The surface that this binder covered on the dodecin domain-containing protein from Actinomycetes consisted of a long, exposed β-strand edge, a largely nonpolar patch beside it and part of a neighbouring helix. Every structure described here, and every effect on binding, was predicted by computation rather than measured.

The target sequence was: MMTGVSRPPPDRTQARRQEADMSNHVYRLSEIVGSSPTSVDDAIRTGIAKAAQTVRNIEWFETQQIRGQVVDGGVAHYQVTMKIGFRVED

The starting minibinder, 91 residues long, was: GKKVRTTTIQVPITKSGSKKTEVFLKALEEAKKIAKEIKKKLKDKNAKVYIKDFYDNNPEELRDQPVGNGRFNLGGKSLTFKANVVIEEED

Modelled complex:
């Protein structure tokens, strides 16, 4: 292998794909809704953190809608719809 | 009997900060002022007028950037929020 920290032969497929960062990556978008009783930022952060428990390689998100349920003139929940972008593994 | 209807109002606001929650709450306060004006104009002075939902369907003006890059400050731009306002009146 051409790197000073070449991987053993059983890992060559993974190493080749990581070394070929010039290859075209494929990403998926998934839509999630984060919610929080405290803030828009917390709704985003906790939504992404929860998604990360089952989705690998999340690299970005795009906010699609910010909504709040209003009760007695205050915000009971902030609800943020997001598309999360993650890299498809081979 | 009781008559209930819902209307959607638009709430324009000039963004005065970069924090999404602050902009959201400022716009909600403007929405409440509009709802109070609606109530004042109703013939039924016992009508209940309140906001049910409040939202921004064009959050690109509030958008976050991909992880690792800075966030855009959209200061000075006009934003339009929407509120679903419930009006309850007696027939």

The binder's second strand paired with the exposed edge, its Lys52, Phe54 and Asp56 making backbone hydrogen bonds to target Val70, Gly68 and Ile66. Its first helix lay alongside, with Lys20 and Thr21 at target Val40 and Phe24 on the nonpolar patch. Each mutant was made from the best design so far, the incumbent, and compared with it.

If Leu28Lys was made, the binder was predicted to bind the target less well. Leu28, in the binder's first helix, had grazed target Val70, Gly73 and Val75. The mutant could not be placed reliably, so the lysine's contacts were unknown, although a charge would plausibly sit badly between two valines. The starting design remained the incumbent.

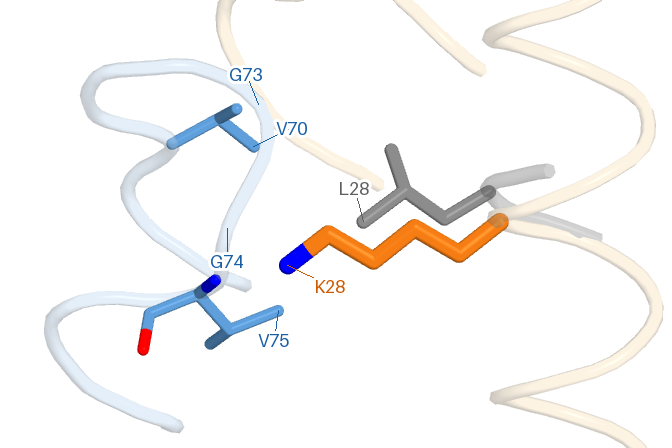
Leu28Lys is laid onto the earlier pose, with the old side chain gray, the new one orange and target Val70, Gly73, Gly74 and Val75 blue. These views use one predicted model apiece and draw its polar contacts as dashes; the text follows the consensus of the predictions, so the two can differ.

Against the incumbent, Lys20Tyr/Leu28Lys lost on predicted affinity. Binder Lys20 had rested against target Val40, about two helical turns from Leu28. Again no dependable arrangement of the complex emerged, and the pair was dropped. Because Leu28Lys had already done poorly alone, the result said little about the tyrosine.

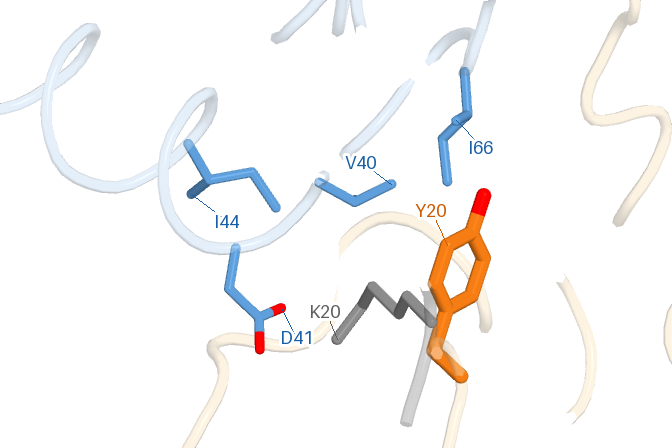
Lys20Tyr is laid onto the earlier pose near target Val40, Asp41, Ile44 and Ile66.

With Leu25Phe/Asp64Trp, the modelled affinity fell. Leu25, in the binder's first helix, had brushed target Val75 and Tyr78, while Asp64, in its third strand, had lain against target Phe61. Both changes added aromatic bulk, but the mutant's position was too uncertain to show what the rings did. Neither could be blamed separately, and neither was kept.

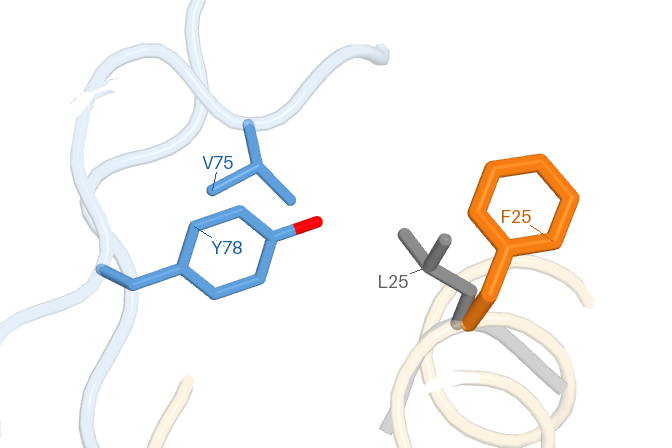
Leu25Phe is laid onto the earlier pose beside target Val75 and Tyr78.

The computed outcome of Phe54Met was strongly positive for binding, and this mutant became the incumbent. Before and after, this residue of the binder's second strand shared a backbone hydrogen bond with target Gly68, so the contacts did not explain the gain. One possibility was that a flexible methionine fitted beside the paired strands more easily than a rigid ring.

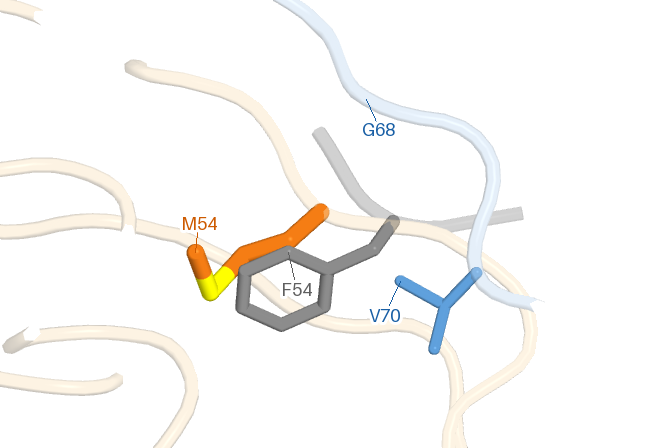
Phe54Met is shown with target Gly68 and Val70.

In the predictions, Arg63Ala appeared to be neutral. The arginine, in a binder loop, had made only glancing contact with target Glu62, Thr63 and Gln64, and the alanine just reached target Phe61 and Glu62. Any attraction between arginine and glutamate seemed to count for little. The incumbent kept Arg63.

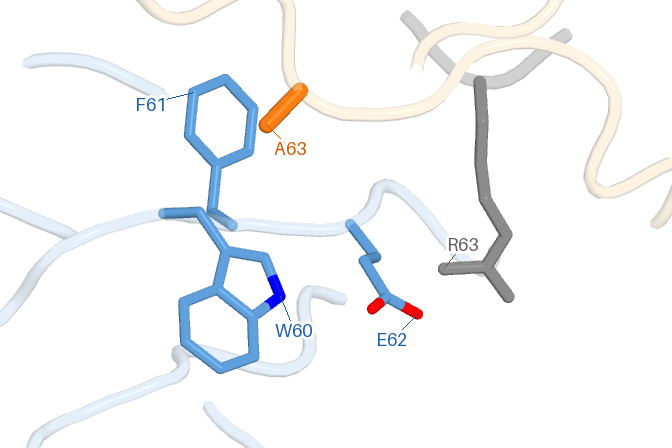
Arg63Ala is shown near target Trp60, Phe61 and Glu62, with the old binder laid onto the new pose.

When Asp56Ala/Asn58Ile was introduced, the binder was expected to bind better, and both changes were carried forward. Binder position 56, in the second strand, kept its backbone bond to target Ile66. In the following loop, Asn58 had lacked a consistent partner, whereas Ile58 settled against target Thr63, Gln64 and Ile66 and bonded to the backbone of Gln64. Binder Arg63 also gained a backbone bond to target Thr63, although binder Asp64 came near the similarly charged target Glu62. Longer strand pairing and better nonpolar cover probably helped, but the two changes could not be credited separately.

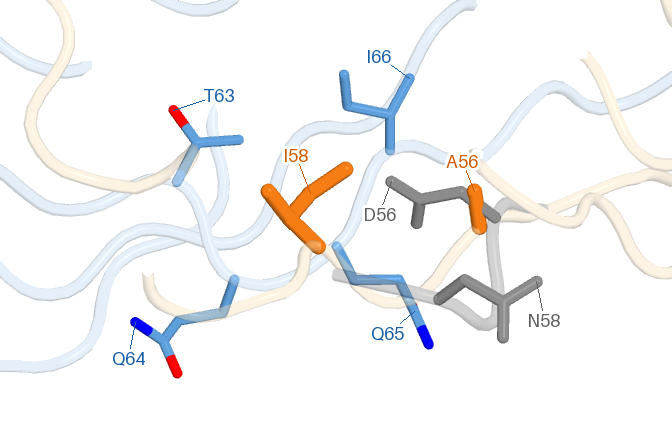
Asp56Ala/Asn58Ile is shown along target Thr63, Gln64, Gln65 and Ile66.

Against the new incumbent, Phe72Leu tied on predicted affinity. The phenylalanine had reached from a binder loop to target Ile66. The leucine found no lasting contact, and binder Thr21 no longer pressed on target Ser39. These contacts were apparently dispensable, but with no gain to show, the change was set aside.

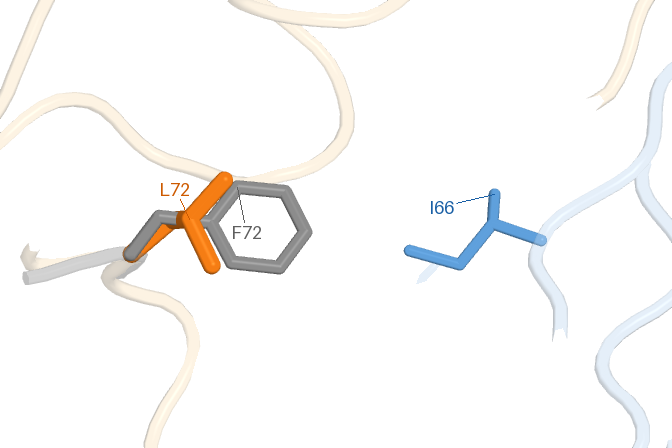
Phe72Leu is shown beside target Ile66.

With Lys20Ala, the computed affinity rose, and the change joined the incumbent. In the binder's first helix, the lysine had touched target Val40 and Ile44, while the alanine reached only Val40. Binder Phe24 lost target Ile66, but binder Arg71 and Phe72 engaged target Asp41, by packing and by a backbone hydrogen bond respectively. Removing a long, charged side chain may have let their loop approach the target helix, even though Arg71 then lay near the positive charge of target Arg45.

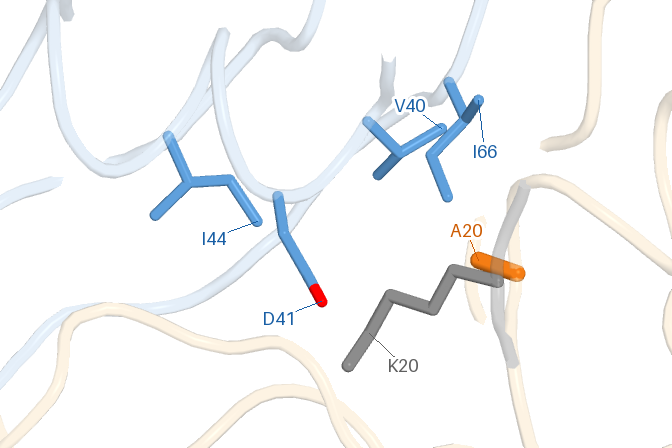
Lys20Ala is shown with target Val40, Asp41, Ile44 and Ile66.

Computed against the incumbent, Met54Tyr was negative for binding and was discarded. The tyrosine kept the strand's backbone bond and added packing against target Gly68, Val70 and Val75. Binder Phe24, however, lost Gly68 and Val75 while regaining target Ile66. Fresh contacts from binder Leu28 to target Gly74 and binder Phe72 to target Ile44 did not compensate. A ring at position 54 may have competed with Phe24 for the same surface, a reading consistent with the earlier benefit of removing Phe54.

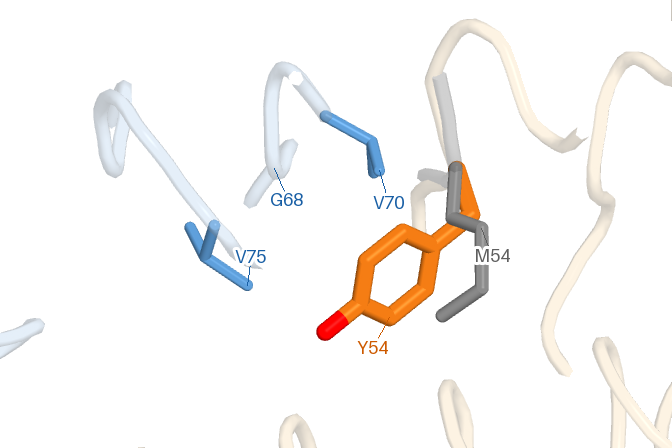
Met54Tyr is shown with target Gly68, Val70 and Val75.

As modelled, Asp53Gln appeared to leave binding much as it was. The aspartate, in the binder's second strand, had formed a salt bridge with target Arg67 and leaned on target Gln69. The glutamine touched both and hydrogen-bonded to Gln69, so one polar interaction seemed to stand in for another. Asp53 was retained.

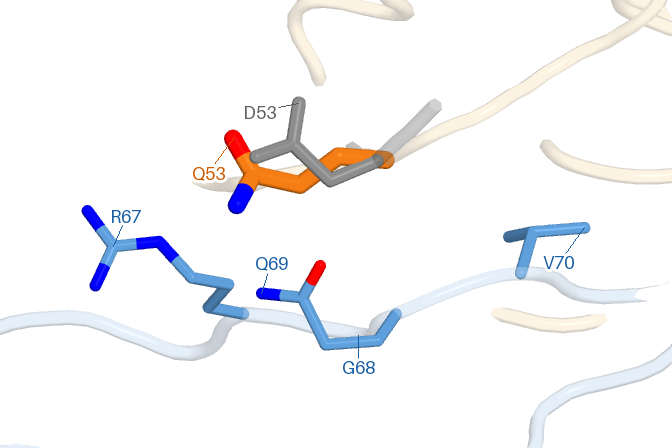
Asp53Gln is shown opposite target Arg67, Gly68, Gln69 and Val70.

If Met54Arg was made, the binder was predicted to bind far more weakly. The backbone bond to target Gly68 survived, while binder Asp53 lost its contact with target Gln69 and binder Arg71 no longer lay close to target Arg45. These small shifts hardly accounted for so large a loss. More likely, a bulky charged group was costly near target Val70 and the nonpolar patch. Methionine stayed.

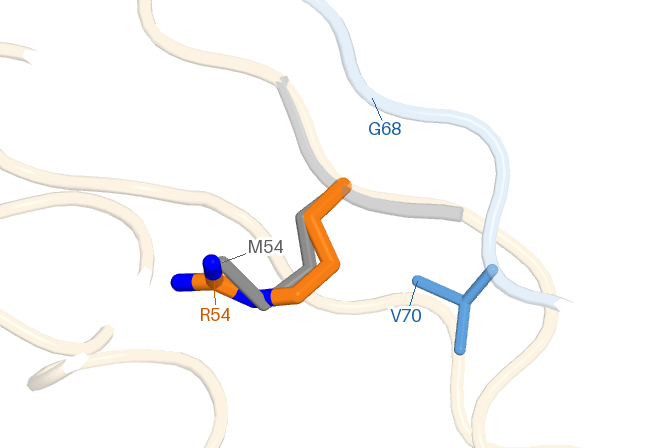
Met54Arg is shown with target Gly68 and Val70.

Thr21Val lost to the incumbent on modelled affinity. Both side chains fitted against target Ser39 and Tyr78 from the binder's first helix, but only threonine could hydrogen-bond to the backbone of target Val40. Binder Phe24 regained target Ile66 without making up the difference. Since valine has almost the shape of threonine, with a methyl in place of the hydroxyl, the missing hydrogen bond was the likely cause.

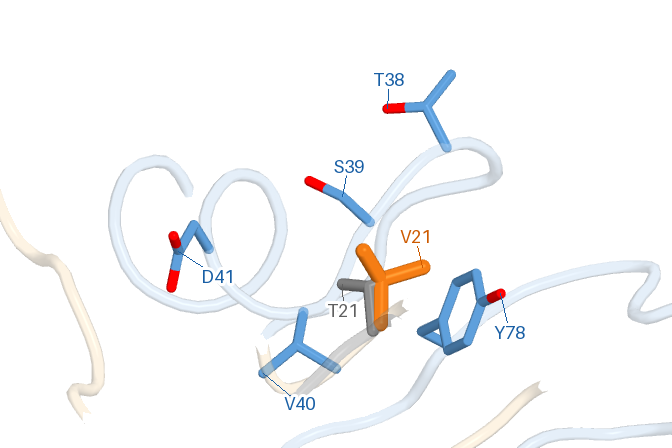
Thr21Val is shown among target Thr38, Ser39, Val40, Asp41 and Tyr78.

With Asn57Asp, the predicted affinity stayed about where it was. Either residue, at the end of the binder's second strand, hydrogen-bonded to target Gln65, whose amide can donate to a neutral or a charged oxygen. Binder Phe24 parted from target Arg67, and binder Arg71 from target Arg45, with no evident net effect. The incumbent was unchanged.

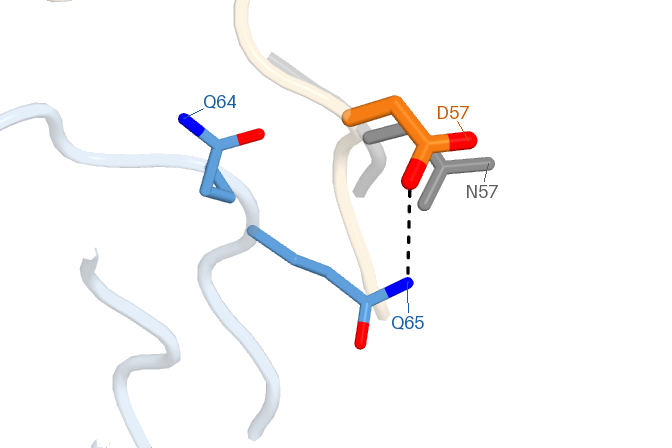
Asn57Asp is shown beside target Gln64 and Gln65.

The computed outcome of Met54Ser was flat for binding, and the change was not adopted. Serine preserved the backbone bond to target Gly68, and only the contact between binder Phe24 and target Arg67 disappeared. That so small a residue could match methionine suggested that methionine's advantage lay mainly in being neither aromatic nor charged, with its own packing adding little.

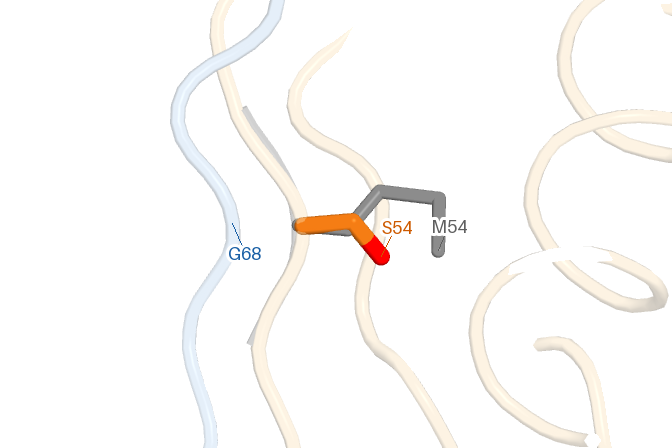
Met54Ser is shown opposite target Gly68.

In the predictions, Phe24Gln appeared to compromise binding severely, and it was rejected. From the binder's first helix, the ring had spanned target Arg67, Gly68, Val75 and Tyr78, of which glutamine retained only Tyr78. Although binder Leu28 gained target Gly74, losses spread along the interface: binder Asp53 left target Gln69, binder Gln65 lost its backbone bond to target Phe61, and binder Val67 left target Ile58. Glycine, having no side chain, leaves a hollow on a sheet that a ring can cover, and a polar amide was presumably a poor substitute.

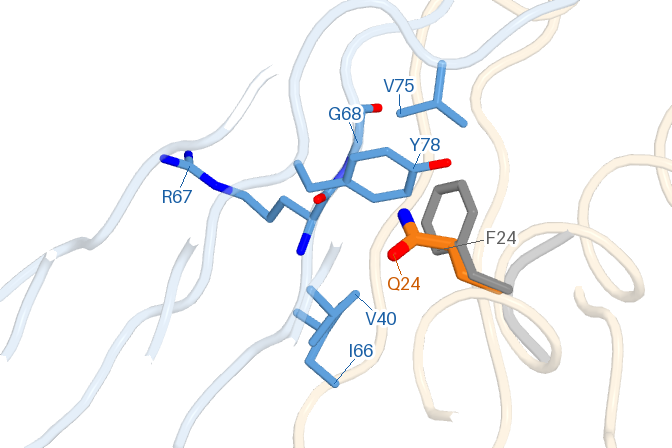
Phe24Gln is shown with target Val40, Ile66, Arg67, Gly68, Val75 and Tyr78.

When Asp64Asn was made, the binder was expected to bind about equally well. In the binder's third strand, acid and amide alike merely skimmed target Trp60, Phe61 and Glu62. Removing the negative charge brought no clear benefit, which suggested that any repulsion from Glu62 was weak. Asp64 remained.

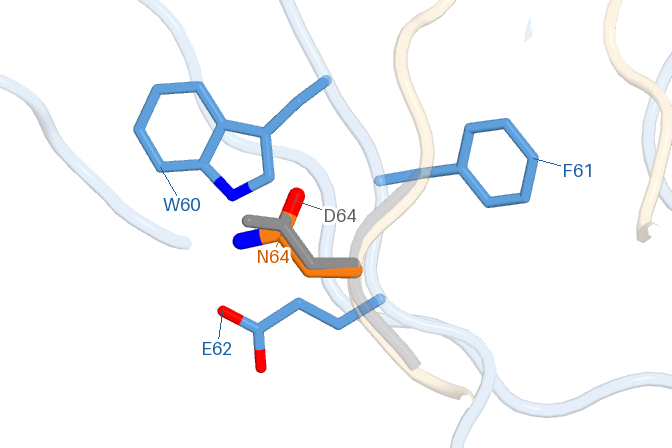
Asp64Asn is shown near target Trp60, Phe61 and Glu62.

Against the incumbent, Arg63Ser tied on computed affinity and was not carried forward. This binder loop residue gave up its packing against target Glu62 but held its backbone bond to target Thr63. Binder Ile58 gained target Gln65, and binder Val67 exchanged target Trp60 for Ile48. As with the earlier alanine, the side chain at position 63 seemed to matter little.

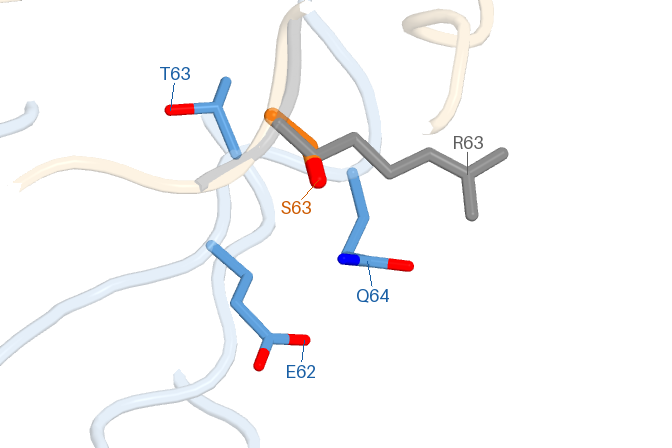
Arg63Ser is shown with target Glu62, Thr63 and Gln64.

With Phe24Leu/Leu28Asp, the predicted affinity fell, and the incumbent stood. In the binder's first helix, Leu24 reached all the ring's former partners as well as target Ile66, while position 28 moved from target Val70 to Val75. Binder Leu25, Ile58 and Arg63 picked up contacts, but binder Val67 lost target Trp60 and binder Phe72 lost target Ile66. A carboxylate against valine was a plausible liability, echoing Leu28Lys, although the loss of the ring could also have contributed.

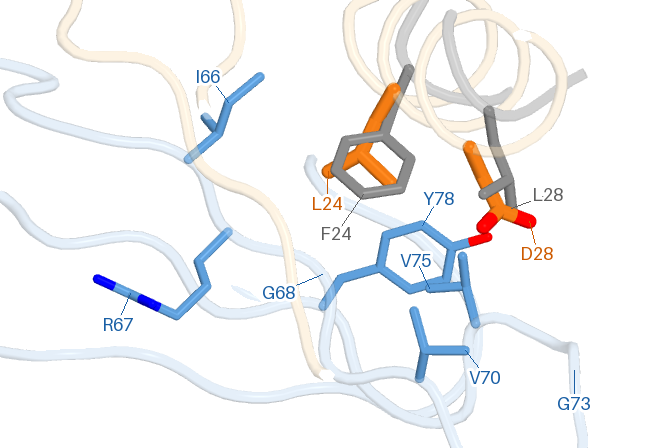
Phe24Leu/Leu28Asp is shown with target Ile66, Arg67, Gly68, Val70, Gly73, Val75 and Tyr78.

The best design overall carried Lys20Ala/Phe54Met/Asp56Ala/Asn58Ile. It was predicted to bind far better than the starting design, and its interface was modelled with confidence.

Its sequence was: GKKVRTTTIQVPITKSGSKATEVFLKALEEAKKIAKEIKKKLKDKNAKVYIKDMYANIPEELRDQPVGNGRFNLGGKSLTFKANVVIEEED

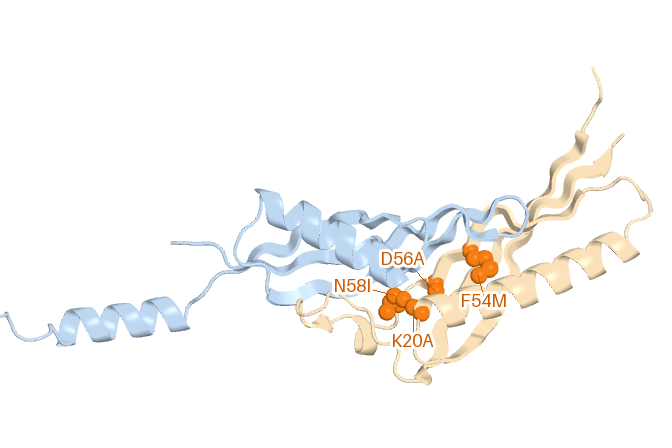
The whole final complex is shown with the target pale blue, the binder pale orange and the side chains that differ from the start as orange spheres.

The predictions favoured a binder that followed the target's strand edge with backbone hydrogen bonds, running from binder position 52 at target Val70, through positions 54, 56, 58 and 63, to position 65 at target Phe61. Opposite target Gly68, binder position 54 did best with methionine or serine, while aromatic rings and arginine were residues to avoid. Alanine at binder position 56 and isoleucine at 58 were favoured as a pair around target Ile66. Binder positions 53, 57, 63, 64 and 72 tolerated the substitutions tried.

On the binder's helix, the predictions favoured a large nonpolar side chain at position 24, with phenylalanine covering target Gly68, Val75 and Tyr78, and a threonine hydroxyl at 21 to meet the backbone of target Val40. Small alanine was preferred to lysine at position 20, and leucine suited position 28. The things to avoid on this helix were a polar amide at 24 and a charge at 28 (lysine, and possibly aspartate), where the binder faced the target's nonpolar patch.